An arginine stands beside an exposed leucine and valine on the surface of the target, glutaminase from Chromobacterium violaceum. The starting design, a 66-residue minibinder, laid its first and third helices across this largely helical site. All structures and changes in binding described here were computed, and none was measured in the lab.

Target sequence: MNLQALIEDIRQQVLPFYDQGRVADYIPALASVPPHQFGIAIHTLDGREHACGDADTPFSIQSISKAFMLALTLQADGEQLWRHVGKEPSGNPFNSLVQLEYEHGIPRNPFINAGALVVTDRAIGHFGDAHARLLAWLREETGNAGLMADQAIAASERAHGDRNAALAHFMKSYGNLGHPVETVLDQYFHNCSIAMSCRELARAGLFLANHGLSPQTGTQYLSRSQAKQVNAVMLTCGTYDAAGEFAYRVGLPVKSGVGGGLLAVIPGKMAIAAWSPQLDARGNSVLGLEALDRFTTRTGLSIF

Starting design: MTKSEILRRFREFAVTLEYSEDAEIVARGAEEAREFLAAGGLDPNEARKAKVLIRLLEAQARELEQ

Backbone model:
Amino acid sequence: MNLQALIEDIRQQVLPFYDQGRVADYIPALASVPPHQFGIAIHTLDGREHACGDADTPFSIQSISKAFMLALTLQADGEQLWRHVGKEPSGNPFNSLVQLEYEHGIPRNPFINAGALVVTDRAIGHFGDAHARLLAWLREETGNAGLMADQAIAASERAHGDRNAALAHFMKSYGNLGHPVETVLDQYFHNCSIAMSCRELARAGLFLANHGLSPQTGTQYLSRSQAKQVNAVMLTCGTYDAAGEFAYRVGLPVKSGVGGGLLAVIPGKMAIAAWSPQLDARGNSVLGLEALDRFTTRTGLSIF
Amino acid sequence: MTKSEILRRFREFAVTLEYSEDAEIVARGAEEAREFLAAGGLDPNEARKAKVLIRLLEAQARELEQ
Repeated sequence: MNLQALIEDIRQQVLPFYDQGRVADYIPALASVPPHQFGIAIHTLDGREHACGDADTPFSIQSISKAFMLALTLQADGEQLWRHVGKEPSGNPFNSLVQLEYEHGIPRNPFINAGALVVTDRAIGHFGDAHARLLAWLREETGNAGLMADQAIAASERAHGDRNAALAHFMKSYGNLGHPVETVLDQYFHNCSIAMSCRELARAGLFLANHGLSPQTGTQYLSRSQAKQVNAVMLTCGTYDAAGEFAYRVGLPVKSGVGGGLLAVIPGKMAIAAWSPQLDARGNSVLGLEALDRFTTRTGLSIF
Repeated sequence: MTKSEILRRFREFAVTLEYSEDAEIVARGAEEAREFLAAGGLDPNEARKAKVLIRLLEAQARELEQ
């Protein structure tokens, strides 16, 4: 199978979908991203890399950071983590205060904002500076010591972060957030502001395709069971309100971010990153979904 | 106020914030939340929760007025 030729052809097939979505605009720093960009990268467990389009353009990974923070925190916290956050899809907007209040401050899953705040809070208990720990890990996995949070995006997230602050205060009032709200929020906003390219993102996600073992570093970051748990939660909860559609059309564990990135995992084979900043109504990349759908359909490489 | 009543009021404010499309109803919700905070009886965490909720209700009311 010529994966390079395949993704080049897929790129041509998805370009006509430009302007069927909108760039994220809930904070000003994201609203200014040029809309007509598309990149895709693949890293295989046998050490090959394929990429085309804007695959080396850095973009804000946003909620994709939640998958990596979950992995680091699950490794350190073990089964205790699941007493503070659930494992079920929400069915509601990722930032719902009503759902959180009715569930007594325990978030439905780690990929809605309330859940990611709990995971960050648990990580602070283990690492002190959870953002620094995440960044150090990503730098190691990608080989890019220059990875960093975009400070303009982090500042914009903080300035427009009242909903996330409310989620954190709601959980703290129920005893489900142990550290100062401002500390948890600051580290969470910096995590969401990490800039990476598709190449870097696919490389960083490759350990999830290998039962928690990084092929690059030789480090077992997660047990086989824990890697299954992360992949399972990505499959059912990773793409906002569209997890059922992604399972149906793509058939892979996927984590999306409102910056327009998608990280997909093919267990035992590869990681795939796609990026295009125009989002559908549910907050997922339009061209990114079209590309992943065509990839699994044409290769037969879904988990089904 | 009992803890049960405090919980009920927070649920009501959250519902108003997330489900009301009427700027006047949301603005009244913010006023009621300010009175709720001012009445006292909230522990420090509950008071901080109320303060951030008031900010959200006020911002939502302005957004609905456009």

## Candidate 1: R11H/E18S/N45Q

With R11H/E18S/N45Q, the predicted association with the target deteriorated sharply. In the starting design, binder Glu18 hydrogen-bonded to target Ser96 and the backbone of Leu97 and Val98, and formed a salt bridge with Arg163. Binder Arg11 lay against target Glu101 and Tyr102, and binder Asn45 against target Ser173. The variant could not be placed reliably. Losing the carboxylate was a plausible cause, though the edits were not separated.

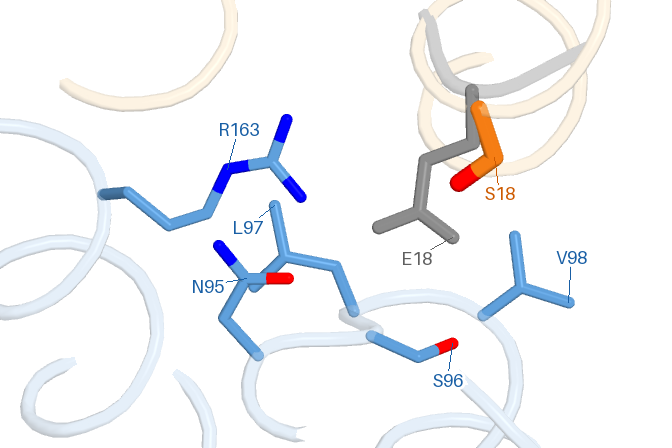
E18S, with the variant laid onto the earlier pose, showing the old side chain in gray, the new in orange and target residues including Ser96, Leu97, Val98 and Arg163 in blue. Each close-up shows one of several predicted models, with close polar atoms joined by dashes; the description keeps to bonds found in a majority of the models.

## Candidate 2: R48E

R48E amounted to a large predicted improvement and was carried forward. Both side chains rested against target His169, so the contacts alone did not explain the gain. An acid may have suited the surroundings of target His169 and Lys172 better than a positive charge did.

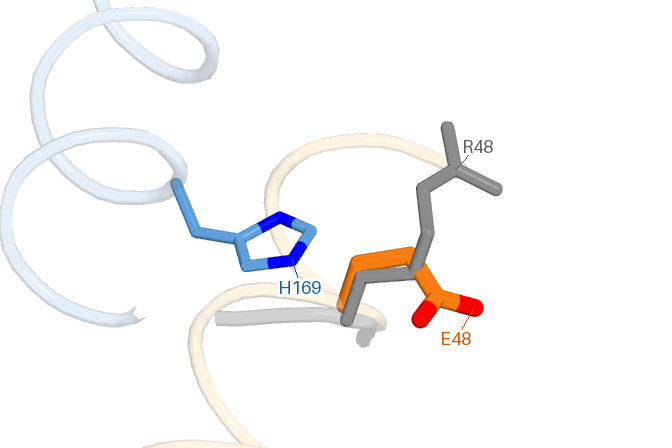
R48E beside target His169.

## Candidate 3: Y19E

Y19E made the modelled binder less sticky than the best design so far and was dropped. Binder Tyr19 had leaned on target Val98, which the glutamate only grazed. In this design, the ring probably gave useful cover to that hydrophobic side chain.

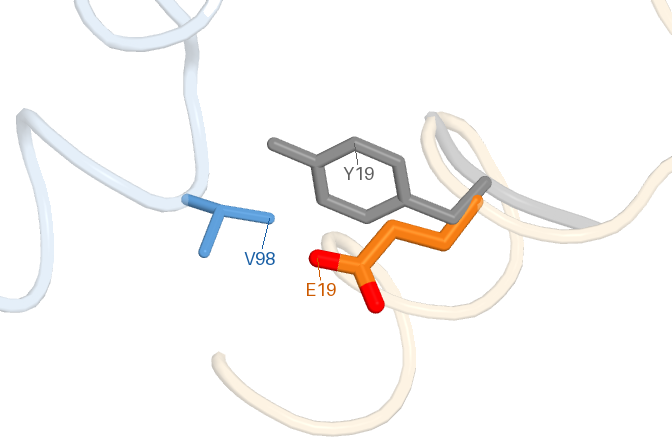
Y19E beside target Val98.

## Candidate 4: E18D

Relative to the best design so far, E18D was predicted to disfavor complex formation and was set aside. Aspartate kept the hydrogen bonds to target Ser96, Leu97 and Val98 and the salt bridge to Arg163. Other contacts shifted: binder Ala14 and Leu17 met target Leu97, for instance, while binder Arg11 and Asn45 left target Tyr102 and Lys172, respectively. The shorter acid may have required the binder to settle differently.

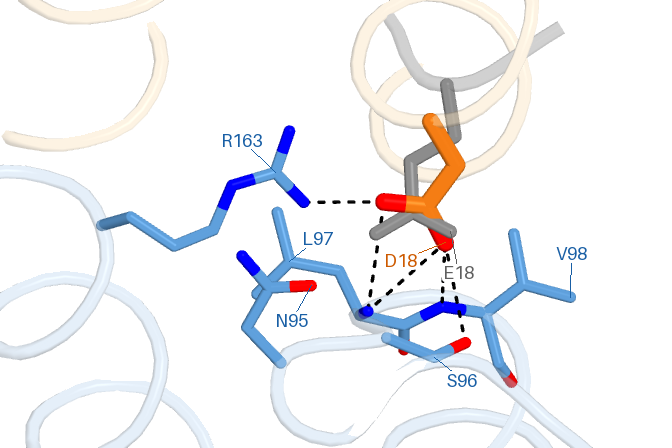
E18D with target Ser96, Leu97, Val98 and Arg163.

## Candidate 5: I6R/E18D/K49L

Introducing I6R/E18D/K49L gave tighter predicted binding, and all three edits joined R48E in the best design so far. Binder Lys49 had formed a salt bridge with target Glu101 and a hydrogen bond with Ser173. Leucine gave these up, stayed against target Phe170 and added Ala166 and His169. Binder Asp18 held the backbone of target Leu97 and Val98 and paired with Arg163, while position 6 made no lasting contact before or after.

Binder Arg11 now paired with target Glu101, and binder Phe10 reached target Phe170. Since E18D alone had hurt, better hydrophobic packing around binder Leu49 was an attractive explanation, but that edit was never isolated.

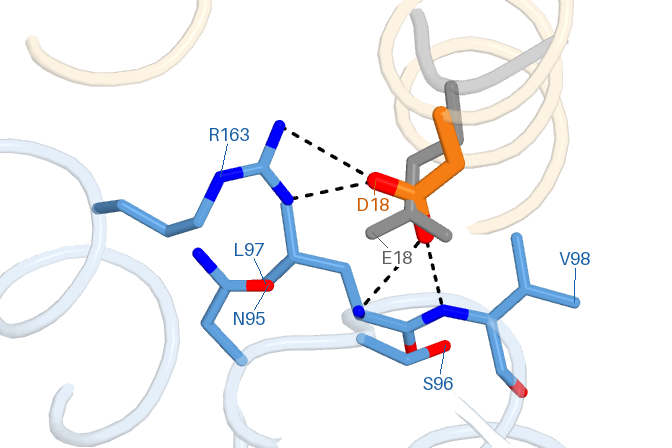
E18D in this candidate, with target Ser96, Leu97, Val98 and Arg163.

## Candidate 6: K3H/Y19E/E32I

With K3H/Y19E/E32I, the computed association seemed to hold, and the edits were not kept. Binder His3 preserved the lysine's hydrogen bond to the backbone of target Ser173, and position 32 remained without a steady partner. Binder Glu19 again only brushed target Val98, this time with no evident net cost. Either the tyrosine mattered less in this background or the other edits compensated.

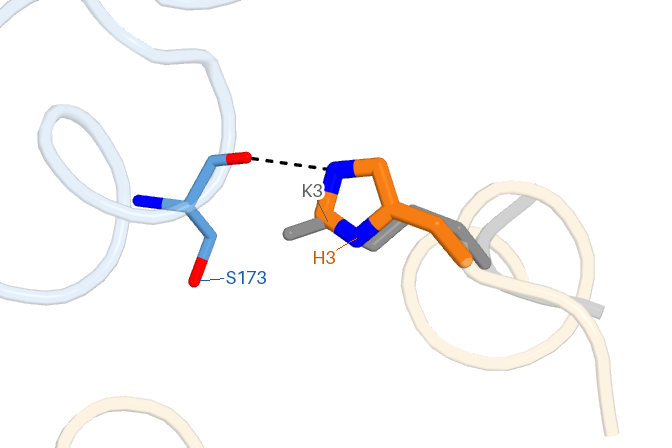
K3H beside target Ser173.

## Candidate 7: R11K/V52W/L53V

The prediction for R11K/V52W/L53V was a large setback. Binder Lys11 retained the salt bridge to target Glu101, and Val53 lost only the leucine's marginal contacts with target Leu97 and Ala166. Binder Trp52 faced target Asp162, Ala165 and Ala166, as valine had. An indole may have been too bulky so close to that helix, although the other edits could have contributed.

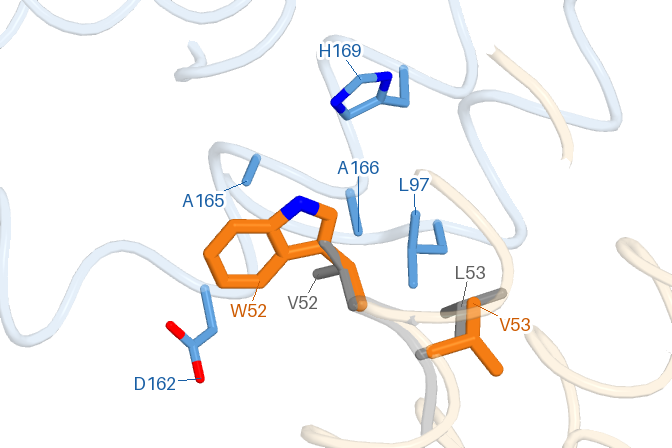
V52W/L53V with target Leu97, Asp162, Ala165, Ala166 and His169.

## Candidate 8: K3H

K3H alone left the modelled binder about as sticky as before and was not adopted. Histidine, like lysine, hydrogen-bonded to the backbone of target Ser173, suggesting that either donor would serve.

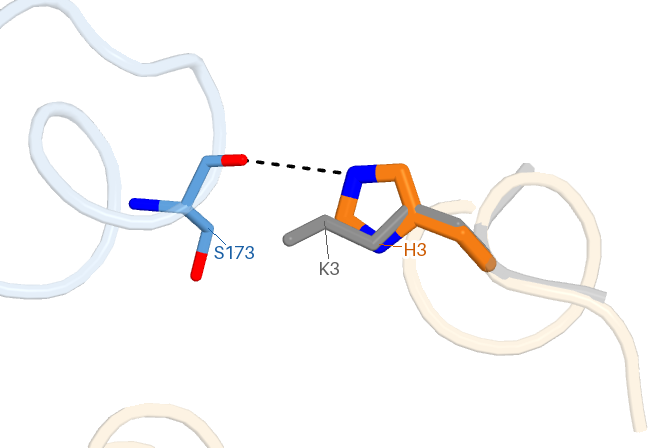
K3H as a single edit, with target Ser173.

## Candidate 9: D18I/N45Y/E48L

Against the best design so far, D18I/N45Y/E48L was predicted to strongly disfavor complex formation. No dependable pose emerged, so the new contacts were unknown. Isoleucine could not have replaced the hydrogen bonds and salt bridge of binder Asp18. The candidate also gave up Asn45, which had hydrogen-bonded to target His169 and Ser173, and the previously beneficial Glu48. Any of these losses could have mattered.

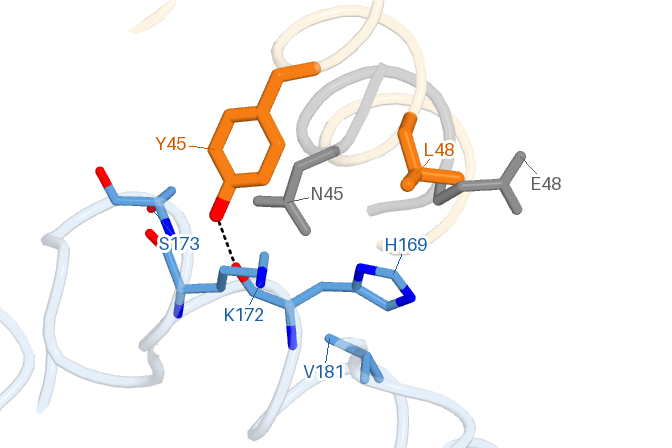
N45Y/E48L with target His169, Lys172, Ser173 and Val181.

## Candidate 10: V52M

Introducing V52M gave much looser predicted binding. Methionine met the same target residues as valine, Asp162, Ala165 and Ala166, so no lost partner accounted for the result. Taken with the tryptophan candidate, it suggested a size limit: alanines let helices approach closely, and a longer side chain could disturb that fit.

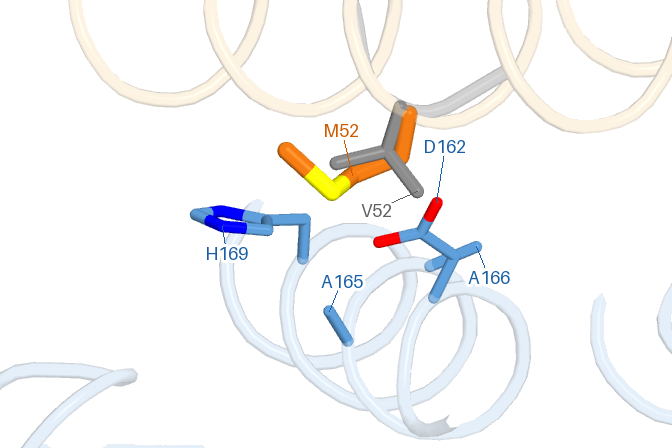
V52M with target Asp162, Ala165, Ala166 and His169.

## Candidate 11: V15W

With V15W, the predicted association was essentially unchanged, and valine stayed. Both side chains touched target Val98, though binder Ala14 lost contact with target Leu97. Position 15 apparently had room for bulk but gained nothing from it.

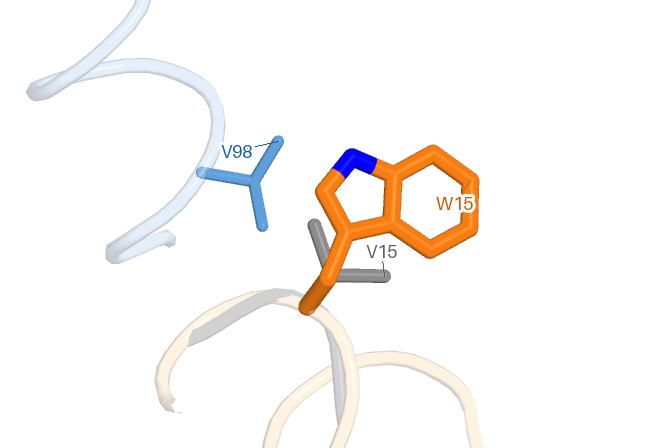
V15W beside target Val98.

## Candidate 12: K3T/D18I/Y19V

K3T/D18I/Y19V came out as a large computed setback. Binder Ile18 merely skimmed target Leu97 and Arg163, without the backbone hydrogen bonds or the salt bridge. Binder Thr3 and Val19 lost their predecessors' hold on target Ser173 and Val98, respectively. Removing the acid at position 18 had again accompanied a steep decline, though never as a lone edit.

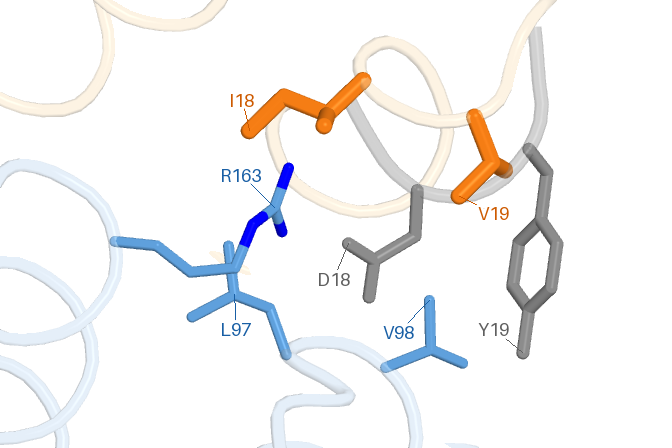
D18I/Y19V, with the old binder laid onto the new pose, near target Leu97, Val98 and Arg163.

## Candidate 13: L17I

L17I rendered the binder neither noticeably more nor less sticky in the prediction and was not retained. The side chain exchanged contact with target Arg163 for contact with Leu97, apparently an even trade.

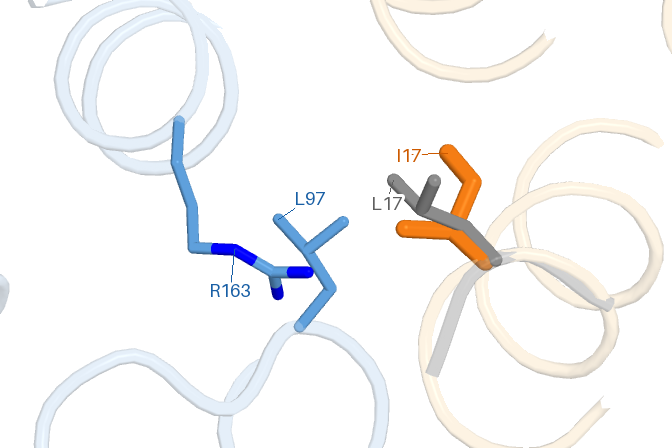
L17I with target Leu97 and Arg163.

## Candidate 14: R11L/Y19L/N45L

Compared with the best design so far, R11L/Y19L/N45L made complex formation far less favorable in the model. Binder Leu11 still touched target Glu101 but could not pair with its charge, and binder Leu19 lost target Val98. Binder Leu45 kept contact with target Lys172 but shed the hydrogen bonds to His169 and Ser173. The missing polar interactions probably contributed, in unknown shares.

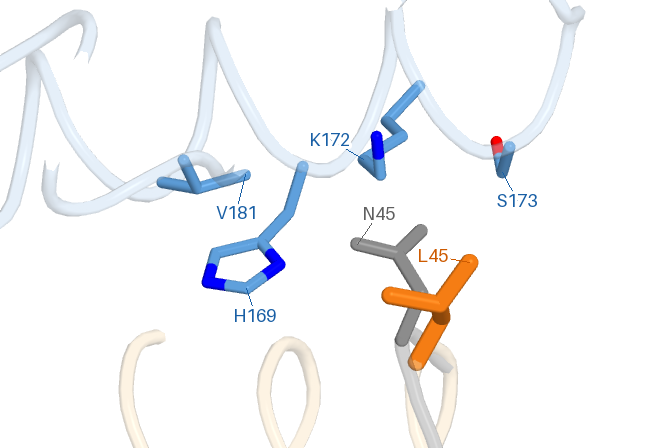
N45L with target His169, Lys172, Ser173 and Val181.

## Candidate 15: A14V/Y19E/S20A

Introducing A14V/Y19E/S20A left predicted binding about steady, and the edits were not taken up. Binder Val14 kept target Leu97 and traded Phe170 for Val98. Binder Glu19 did rest on target Val98 here, while loop position 20 made no stable contact either way. Binder Phe10, Val15 and Leu17 lost contacts, so gains and losses may have balanced.

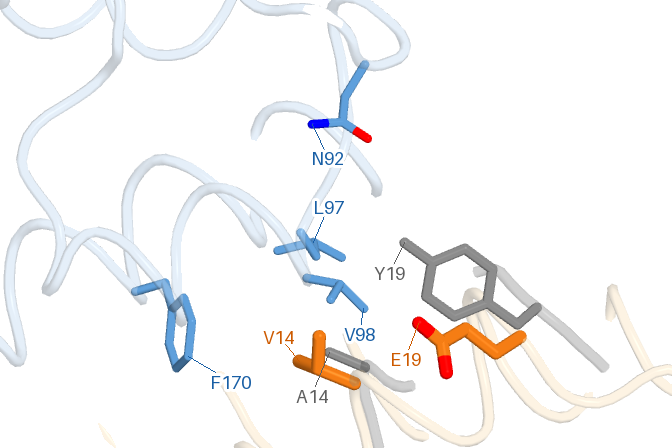
A14V/Y19E with target Asn92, Leu97, Val98 and Phe170.

## What the predictions favored

The best design overall was candidate 5, carrying I6R/E18D/R48E/K49L. It was predicted to bind far better than the start, with a confidently modelled interface.

Final design: MTKSERLRRFREFAVTLDYSEDAEIVARGAEEAREFLAAGGLDPNEAELAKVLIRLLEAQARELEQ

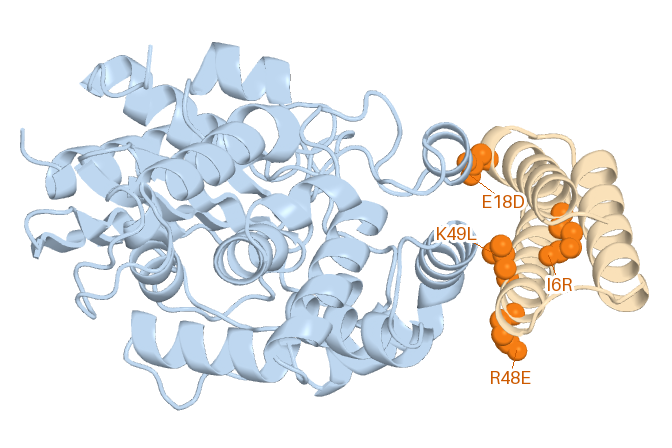
The final complex, with the target pale blue, the binder pale orange and side chains that differ from the start as orange spheres.

On the binder's first helix, the predictions favored an acid at position 18 to engage target Arg163 and the backbone of Leu97 and Val98. Aspartate was worse than glutamate as a single edit and came out ahead only alongside I6R/K49L. The best design also set a positive charge at position 11 against target Glu101, and nonpolar side chains over target Leu97, Val98 and Phe170. Binder positions 3, 15 and 17 tolerated some substitution, while the value of Tyr19 seemed to depend on context.

On the third helix, the clearest preferences were glutamate over arginine at position 48, beside target His169, and compact valine at 52, against target Ala165 and Ala166. A hydrogen-bonding Asn45 and a hydrophobic Leu49 on the binder had support only from combined edits. The predictions argued against enlarging position 52 and, less directly, against removing the acid at 18 or making positions 11 and 45 hydrophobic.